The starting design was an antibody Fv modelled against an HTH LysR-type domain-containing protein from Actinomycetes, with its heavy chain spread over a mostly helical surface. All structures and binding outcomes here were computed, not measured.

Target sequence (possibly one domain of the protein): MTLNFAQLRAFLAVVDEGGFGAAADALGITQSAVSHAVASLERSLGHAVLSRRGRSTPTSFGQELLVHARAAVTASAAITDLAERRPRRAARSGSPRRPSARDCCRTC

Starting design, numbered sequentially along each chain: VH: QVQLVQSGAEVAKPGTSVKLSCKASGYFFVLYAIQWVKQRPGQGLEWIGTIDLLDNSTGYAQKFQGKATLTADKSSKTVYMHLSSLASEDSAVYYCARSFSPSGARFAYWGQGTSVTVSS VL: DIVMTQSHLSMSTSLGDPVSITCKASQDISNNLAWYQQKPGQSPRRLIYSASSRNIGVPDRFTGSGAGTDFTFTISSVQAEDLAVYYCQQTKDIPATFGGGTKLEIK

The two are predicted to dock like this:
Amino acid sequence: MTLNFAQLRAFLAVVDEGGFGAAADALGITQSAVSHAVASLERSLGHAVLSRRGRSTPTSFGQELLVHARAAVTASAAITDLAERRPRRAARSGSPRRPSARDCCRTC
Amino acid sequence: QVQLVQSGAEVAKPGTSVKLSCKASGYFFVLYAIQWVKQRPGQGLEWIGTIDLLDNSTGYAQKFQGKATLTADKSSKTVYMHLSSLASEDSAVYYCARSFSPSGARFAYWGQGTSVTVSS
Amino acid sequence: DIVMTQSHLSMSTSLGDPVSITCKASQDISNNLAWYQQKPGQSPRRLIYSASSRNIGVPDRFTGSGAGTDFTFTISSVQAEDLAVYYCQQTKDIPATFGGGTKLEIK
């Protein structure tokens, strides 16, 4: 089983925003791309995570997943914070390119 | 409910600095980015920069490089913007807004704004 | 940077009449466009996203249309509370860029 962090974030966005349309708006991708990401997550886990009736309502498995998915995102952020508390040893002579708004899944 | 509550109005002398805050509540803070927008009196909206709370990456409009610095305190769910070397053109209302991605400038939720007045 | 142009700085209309505000992008942005309403002393409120989708709680009289480079925001029957400045914004790339705003005045 291979978990995709972007698929977990798509699931979290659907729940947090209250629907696929609102999640798609937030993510800056199409609603079909959000649906595909959630469907792929469900295939990888072998369980439905969102109720067909509510669309943004988690299943019982989805409720349990929410706890772990939020913990995983929090841990990811904590790892980033740990790395940033340590001064970098290499110096850069040039300016870094300003982020042109590339998220991890801009075209997904 | 999603809320972004910004710090109070600032009056500052030229050449000094100010630190504005934007406290988030009602959502999973680290999943999102916070972006900042400037509005001078009677003028339009101008994007300043973004901070992504997942990976701490920042980005700034070229004209705000060196002027604005974005930081965050995840324990208090607060983003800060430091404005340096204040001049009269920095007198404006400053808004924070939530976005999911730093690249997606999609602003469904805004703070109430913080007025900064730079006067001698 | 993607330049957004609103050709009219202000528009006057009568209560109950329709009004349309236009916005032009300097390059193809597909449907990546939002419309904001800003009343005096308030933060912007997003009304329309993805060119034509209404935000939750936005009345049906507000509509958006267009794709590519040419976009239109329409109020089908102007009400007194619609007095505001209206901004378009491209949502395709940072830096986020806004139109200059169109002030709606009620006769």

Heavy F28, V30, L31 and L54 covered a patch formed by target R9, L12, R70, V73 and A77, while heavy F100 lay against target R9, A13, A26 and L27. Acidic residues flanked these contacts. Target E17 paired with heavy Y32 and R98, target D81 with heavy N56 and K74, and target D25 with heavy R106 and light R46 and Y49. Each mutant was compared with the parent, meaning the best design up to that point.

The first mutant combined heavy N56D, F100Y and P102F. In CDR-H2, N56 had hydrogen-bonded to target D81 and E84; in CDR-H3, F100 had sat in its mostly nonpolar site and P102 had no steady contact. The mutant was expected to be a weaker binder and was dropped. No reliable pose emerged, though an aspartate facing acidic residues was a plausible liability.

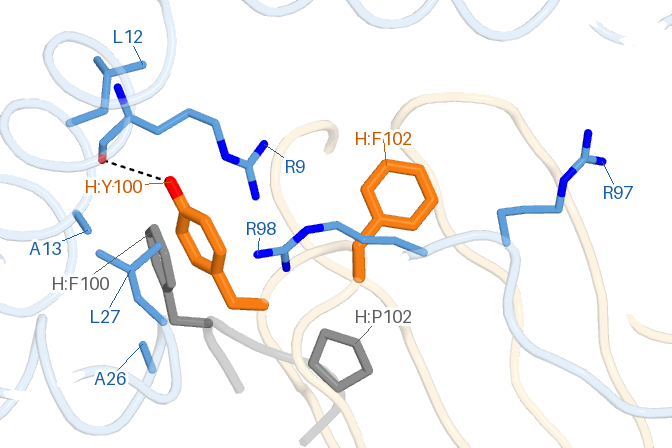
Heavy F100Y and P102F near target R9, A13, A26 and L27, with old side chains gray, new ones orange and target residues blue. Here and below, any dashes link polar atoms that lie close in one sampled model; some don't hold up in repeat predictions, and the text doesn't count them.

Heavy D55H and S103R replaced residues that only grazed the target, D55 at T80 and E84, and S103 at the target's D103 and R106. The pair was predicted to destabilize the complex and was not kept. Neither new side chain gained a firm contact, and the pose shifted, pulling heavy F28 off target V73 and heavy V30 off target A77. These losses may have explained the result.

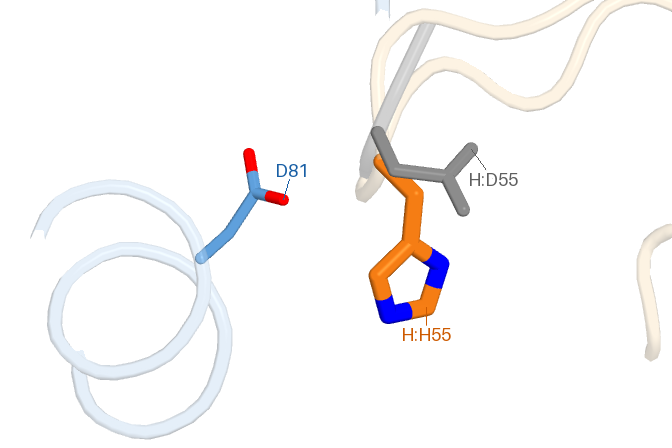
Heavy D55H near target D81, with the old binder laid onto the new pose.

Heavy L53F, L54F and P102G came next. L53 had brushed target A77, L54 had rested on target R9, and P102 had been free of the target. Expected to be a stronger binder, this mutant became the parent. In a shifted pose, F54 packed on target V73 and A77, and heavy S103 reached target L27 and the backbone of A26. F53 and G102 made no steady contact. A larger ring on the nonpolar patch and a more flexible CDR-H3 could both have helped.

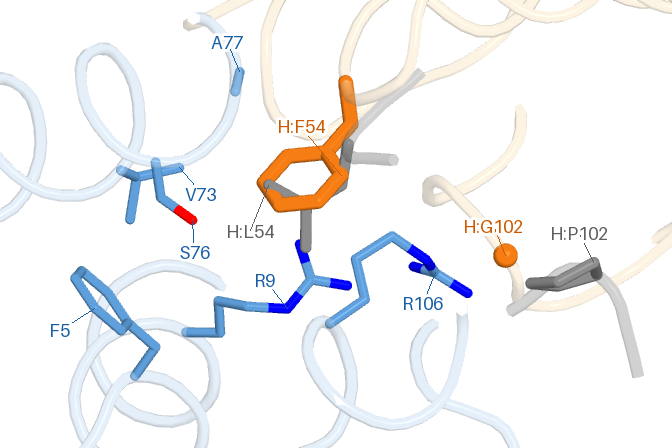
Heavy L54F and P102G with target F5, R9, V73 and A77.

Heavy G104N added a side chain at a CDR-H3 position with no lasting target contact. Predicted stability was about the same, and the parent stayed. The asparagine found no partner either.

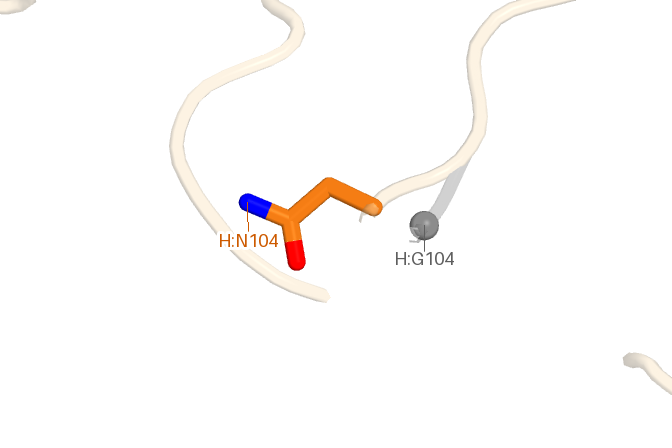
Heavy G104N, with no target residue close enough to be drawn.

Heavy Y32E and N56P replaced the hydrogen-bond partners of target E17 and D81, respectively. This mutant was expected to be a much weaker binder and was discarded. Its pose could not be modelled with confidence. Glutamate would probably repel target E17, while proline cannot donate a hydrogen bond and may have distorted CDR-H2.

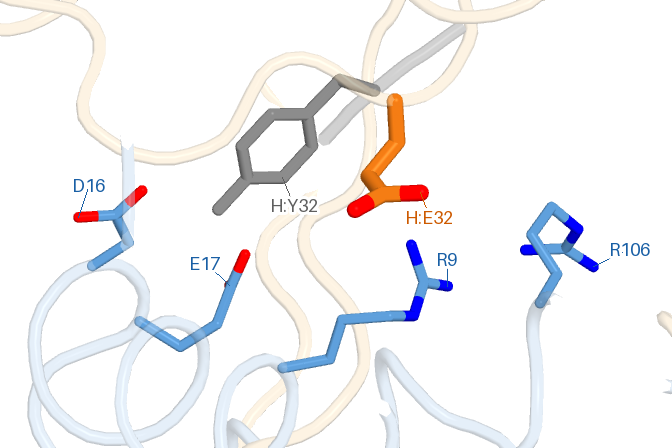
Heavy Y32E near target D16 and E17, with the mutant laid onto the earlier design's pose.

Heavy F28Y added a hydroxyl to the CDR-H1 ring that lay on target R70 and V73. This substitution alone was predicted to destabilize the complex greatly, so F28 stayed. The tyrosine kept R70 but lost V73, which heavy L31 now touched. The site seemed to accommodate a polar ring tip poorly.

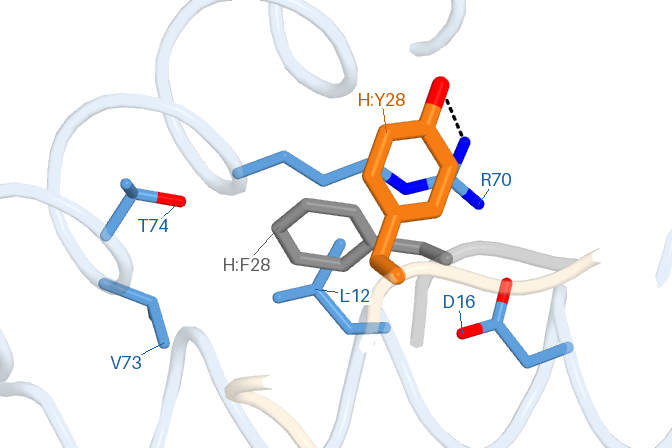
Heavy F28Y among target L12, D16, R70 and V73.

Heavy D55H was then tried alone, replacing the aspartate that skimmed target T80 and E84. It was predicted to stabilize the complex and was carried forward. The histidine was just as peripheral, but heavy L31 and F54 now packed on target R9, and heavy N56 bonded to the backbone of target A77. Removing a negative charge near target D81 and E84 may have let the loop settle. The earlier loss with D55H had involved both S103R and a different parent.

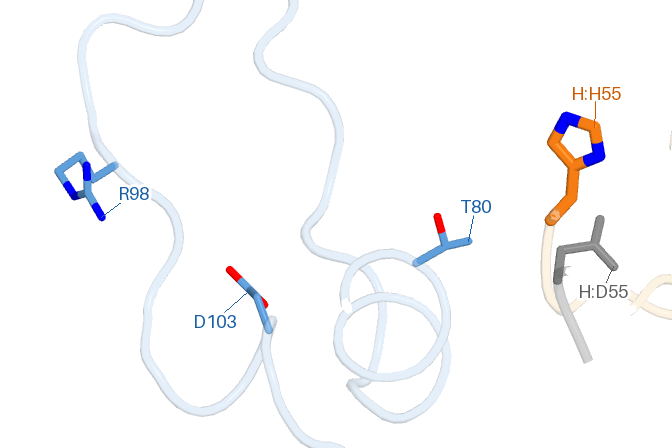
Heavy D55H with target T80, R98 and D103.

Heavy R106K changed the CDR-H3 arginine that formed a salt bridge with target D25 and lay against G28. A weaker binder was expected, and arginine was retained. Lysine kept the salt bridge and bonded to the D25 backbone, but lost G28, while heavy L31 left target R9. Charge alone appeared insufficient, perhaps because the flat guanidinium group also supplied packing.

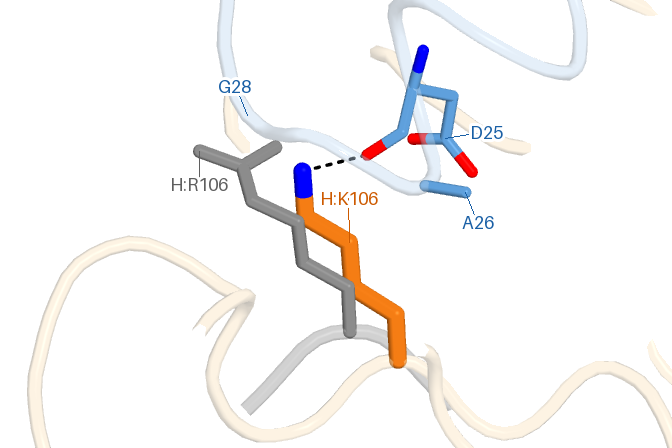
Heavy R106K beside target D25, A26 and G28.

Heavy V30K, F54L and S103A were made together. V30 had touched target V73, F54 had covered target R9 and V73, and S103 had contacted target L27 and the A26 backbone. The set was predicted to destabilize the complex and was rejected. The pose moved, placing K30 on target T74 and L54 on A77, while A103 packed on target A26 and L27 without a hydrogen bond. Heavy F28 lost target V73 and heavy L31 lost R9, so poorer coverage of that patch was a likely cause.

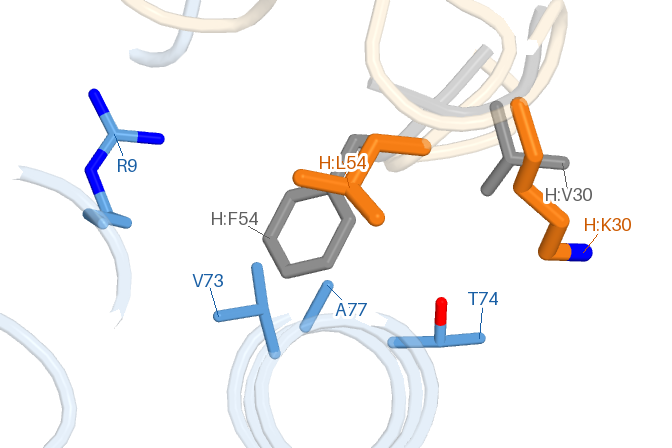
Heavy F54L and V30K near target R9, V73, T74 and A77, with the old binder laid onto the new pose.

Heavy H55K and R106P altered the histidine at the fringe of target T80 and E84 and the arginine on target D25 and G28. The mutant was expected to be a far weaker binder and went no further. K55 remained peripheral, and proline could not form the salt bridge. As the pose shifted, heavy K74 also lost target D81, and heavy S103 lost target A26 and L27. Disruption of CDR-H3 seemed the likelier culprit.

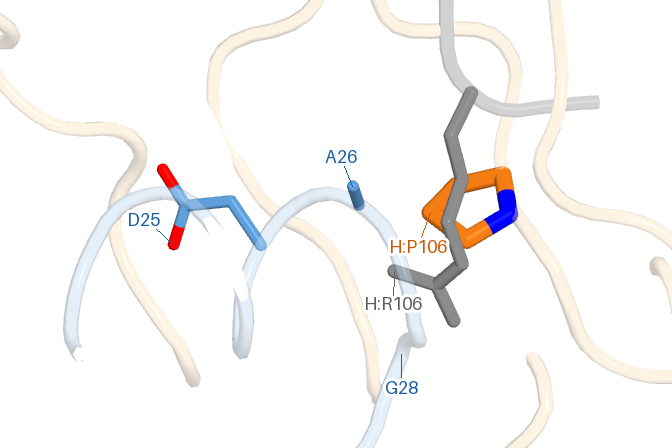
Heavy R106P beside target D25, A26 and G28.

Heavy S103R and G104N replaced the serine on target A26 and L27 and its unengaged neighbor. Together they were predicted to stabilize the complex, and both entered the parent. R103 had no steady contact, but N104 hydrogen-bonded to the backbone of target A26 and L27. Heavy S101 also bonded to target R9 through its side chain instead of its backbone. Since G104N had been neutral in an earlier parent, replacing S103 may have freed the end of this target helix for the asparagine.

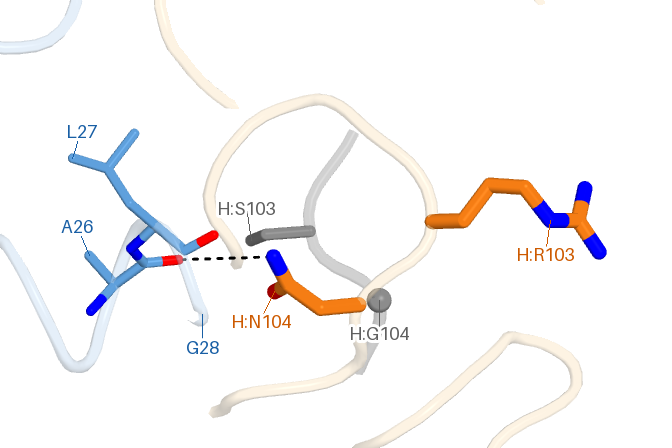
Heavy S103R and G104N near target A26, L27 and G28, with the old binder laid onto the new pose.

Heavy Y109H and light Y49W exchanged tyrosines that had grazed target E17 and packed on target D25, respectively. The mutant was expected to be neither a stronger nor a weaker binder, and the parent stood. Despite a shift in pose, W49 still packed on D25, suggesting that another large ring could serve there. H109 made no steady contact.

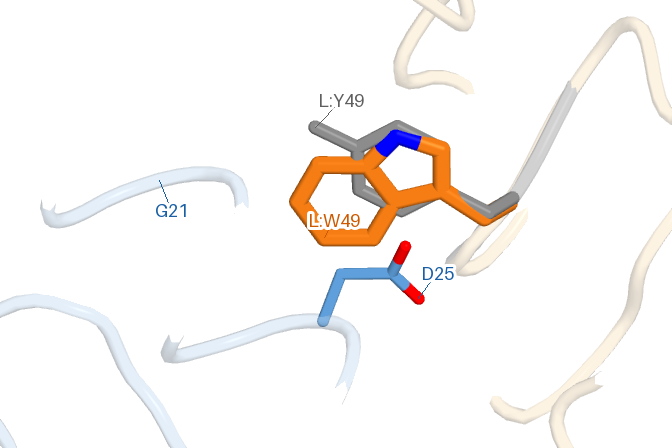
Light Y49W near target G21 and D25, with the old binder laid onto the new pose.

Heavy L31K and R98L were combined with light Y49D. The old residues had packed on target R9 and L12, formed a salt bridge with target E17, and rested on target D25, in that order. The mutant was predicted to destabilize the complex severely and was dropped. It adopted a different pose in which none of the new residues held the target. In the old pose, lysine would have faced target R9, aspartate would have faced D25, and E17 would have lost its countercharge.

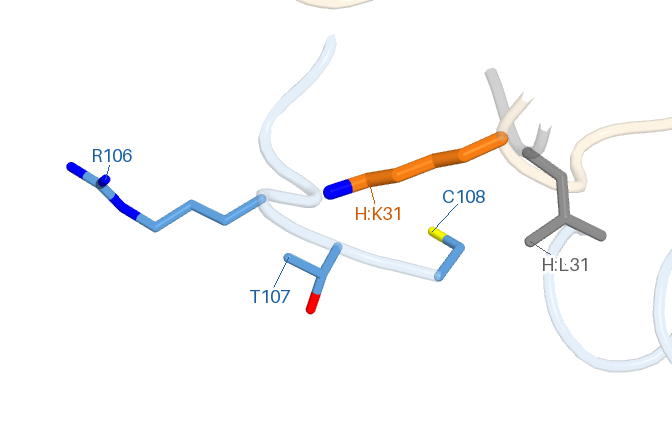
Heavy L31K with target R106, T107 and C108, the old binder laid onto the new pose.

Heavy L31H and A108K changed the leucine on target R9 and L12 and a CDR-H3 alanine with no steady contact. This mutant was expected to be a stronger binder and became the parent. H31 hydrogen-bonded to R9 and packed on R9, L12 and V73, while the adjusted pose brought heavy F54 onto target F5. A neutral histidine can both pack and accept a hydrogen bond, which may have suited this mixed site. K108 stayed out of contact, though its charge could have contributed.

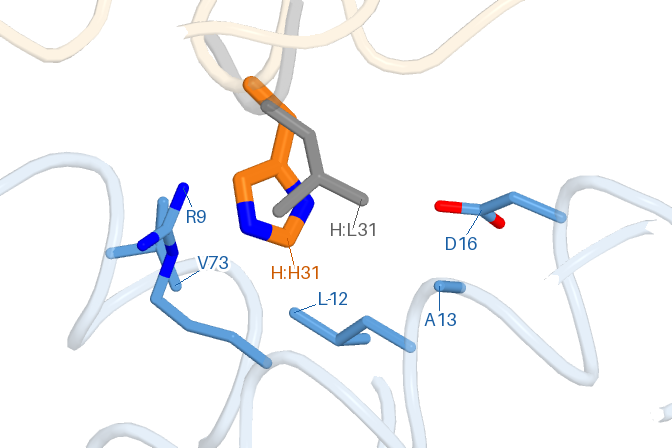
Heavy L31H among target R9, L12, D16 and V73.

Heavy H55F and S57W put large aromatics in CDR-H2, where H55 had only brushed target T80 and E84 and S57 had no steady partner. Little change in stability was predicted, and neither was kept. Both rings packed on target P99, near the C-terminus and outside the main site, without evident benefit.

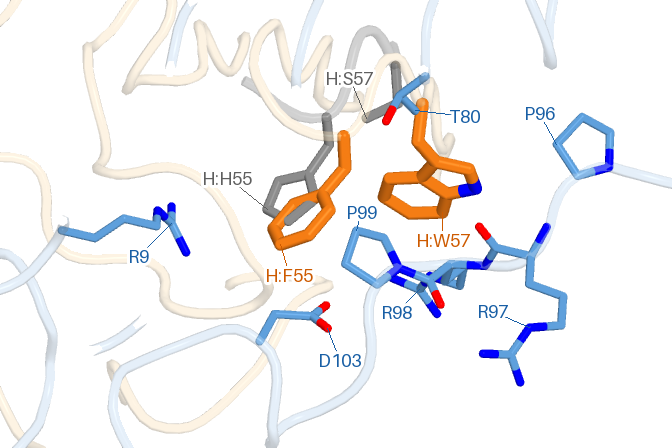
Heavy H55F and S57W with target T80, R98 and P99.

Heavy F28V and F100I, with light Y49G, replaced the rings on target R70 and V73, on A26 and L27, and on D25, respectively. A much weaker binder was expected, so the parent was unchanged. V28 only skimmed the target, I100 kept A26 but lost L27, and G49 made no steady contact. Heavy H31 moved from target R9 and L12 to R70. The smaller residues probably could not fill the space that the rings had occupied.

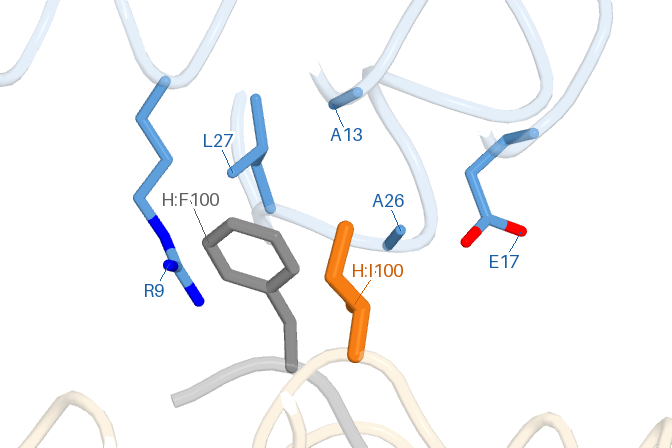
Heavy F100I near target R9, A13, A26 and L27.

Heavy F28Y and R106N were joined by light Y49H. F28 had packed on target R70 and V73, while R106 and Y49 had both engaged target D25. The combination was predicted to destabilize the complex greatly and was set aside. Y28 again lost V73, N106 offered D25 a hydrogen bond but no charge, and H49 slipped off D25. Heavy H31 also left target R9 and L12, so both sides of the interface appeared to have loosened.

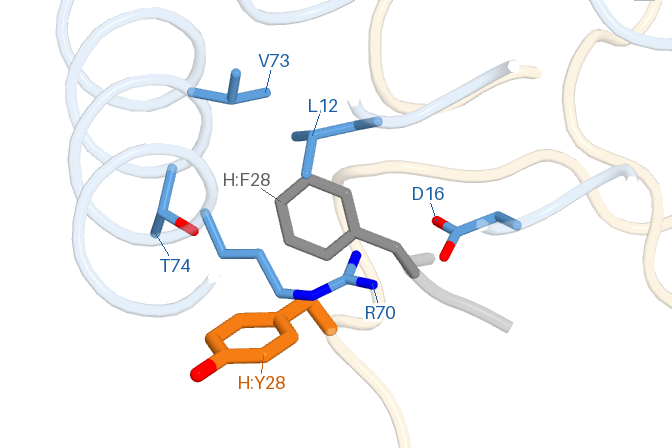
Heavy F28Y with target L12, R70, V73 and T74.

Heavy F28Y and F100Y added hydroxyls to the rings on target R70 and V73 and on target A26 and L27. This mutant was expected to be a far weaker binder and was not adopted. Y100 kept its packing and gained a hydrogen bond to target E17, but Y28 lost V73 and heavy H31 lost its packing on target R9 and L12. Because F28Y alone had been so costly, it could have accounted for the result, leaving the effect of F100Y uncertain.

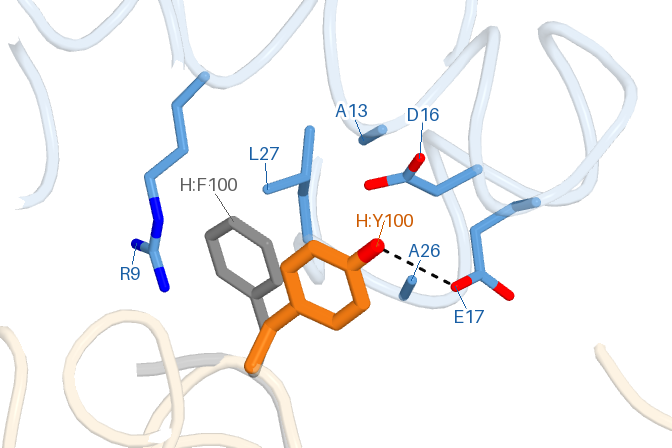
Heavy F100Y among target R9, A13, E17, A26 and L27.

The best design overall carried heavy L31H, L53F, L54F, D55H, P102G, S103R, G104N and A108K, with the light chain unchanged. It was expected to be a far stronger binder than the starting design, and its interface was modelled with confidence.

Final design: VH: QVQLVQSGAEVAKPGTSVKLSCKASGYFFVHYAIQWVKQRPGQGLEWIGTIDFFHNSTGYAQKFQGKATLTADKSSKTVYMHLSSLASEDSAVYYCARSFSGRNARFKYWGQGTSVTVSS VL: DIVMTQSHLSMSTSLGDPVSITCKASQDISNNLAWYQQKPGQSPRRLIYSASSRNIGVPDRFTGSGAGTDFTFTISSVQAEDLAVYYCQQTKDIPATFGGGTKLEIK

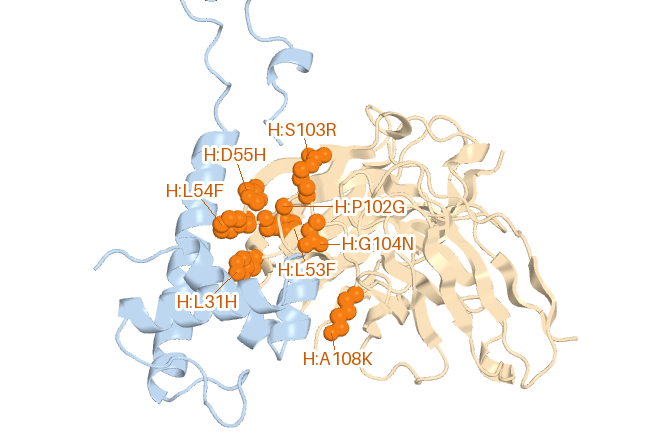
The whole final complex, with the target pale blue, the binder pale orange and side chains that differ from the start as orange spheres.

The predictions favored rings over the patch formed by target F5, R9, L12, R70 and V73: phenylalanine at heavy 28 and 54, and histidine at heavy 31, which also bonded to R9. Target A26 and L27 were served by heavy F100 for packing and by heavy N104, introduced with R103, for a hydrogen bond to the target backbone. The acidic rim favored positive charges and hydrogen-bond donors. Heavy R98 and Y32 met target E17, heavy K74 and N56 sat at target D81, and heavy R106 and light R46 held target D25, with a large aromatic at light 49 alongside.

The clearest single substitutions to avoid were heavy F28Y and, less severely, heavy R106K, while removing the acid at heavy 55 was favored. Combined mutants also argued against shrinking the contact rings, placing acids opposite the target's acids, and putting proline at heavy 56 or 106.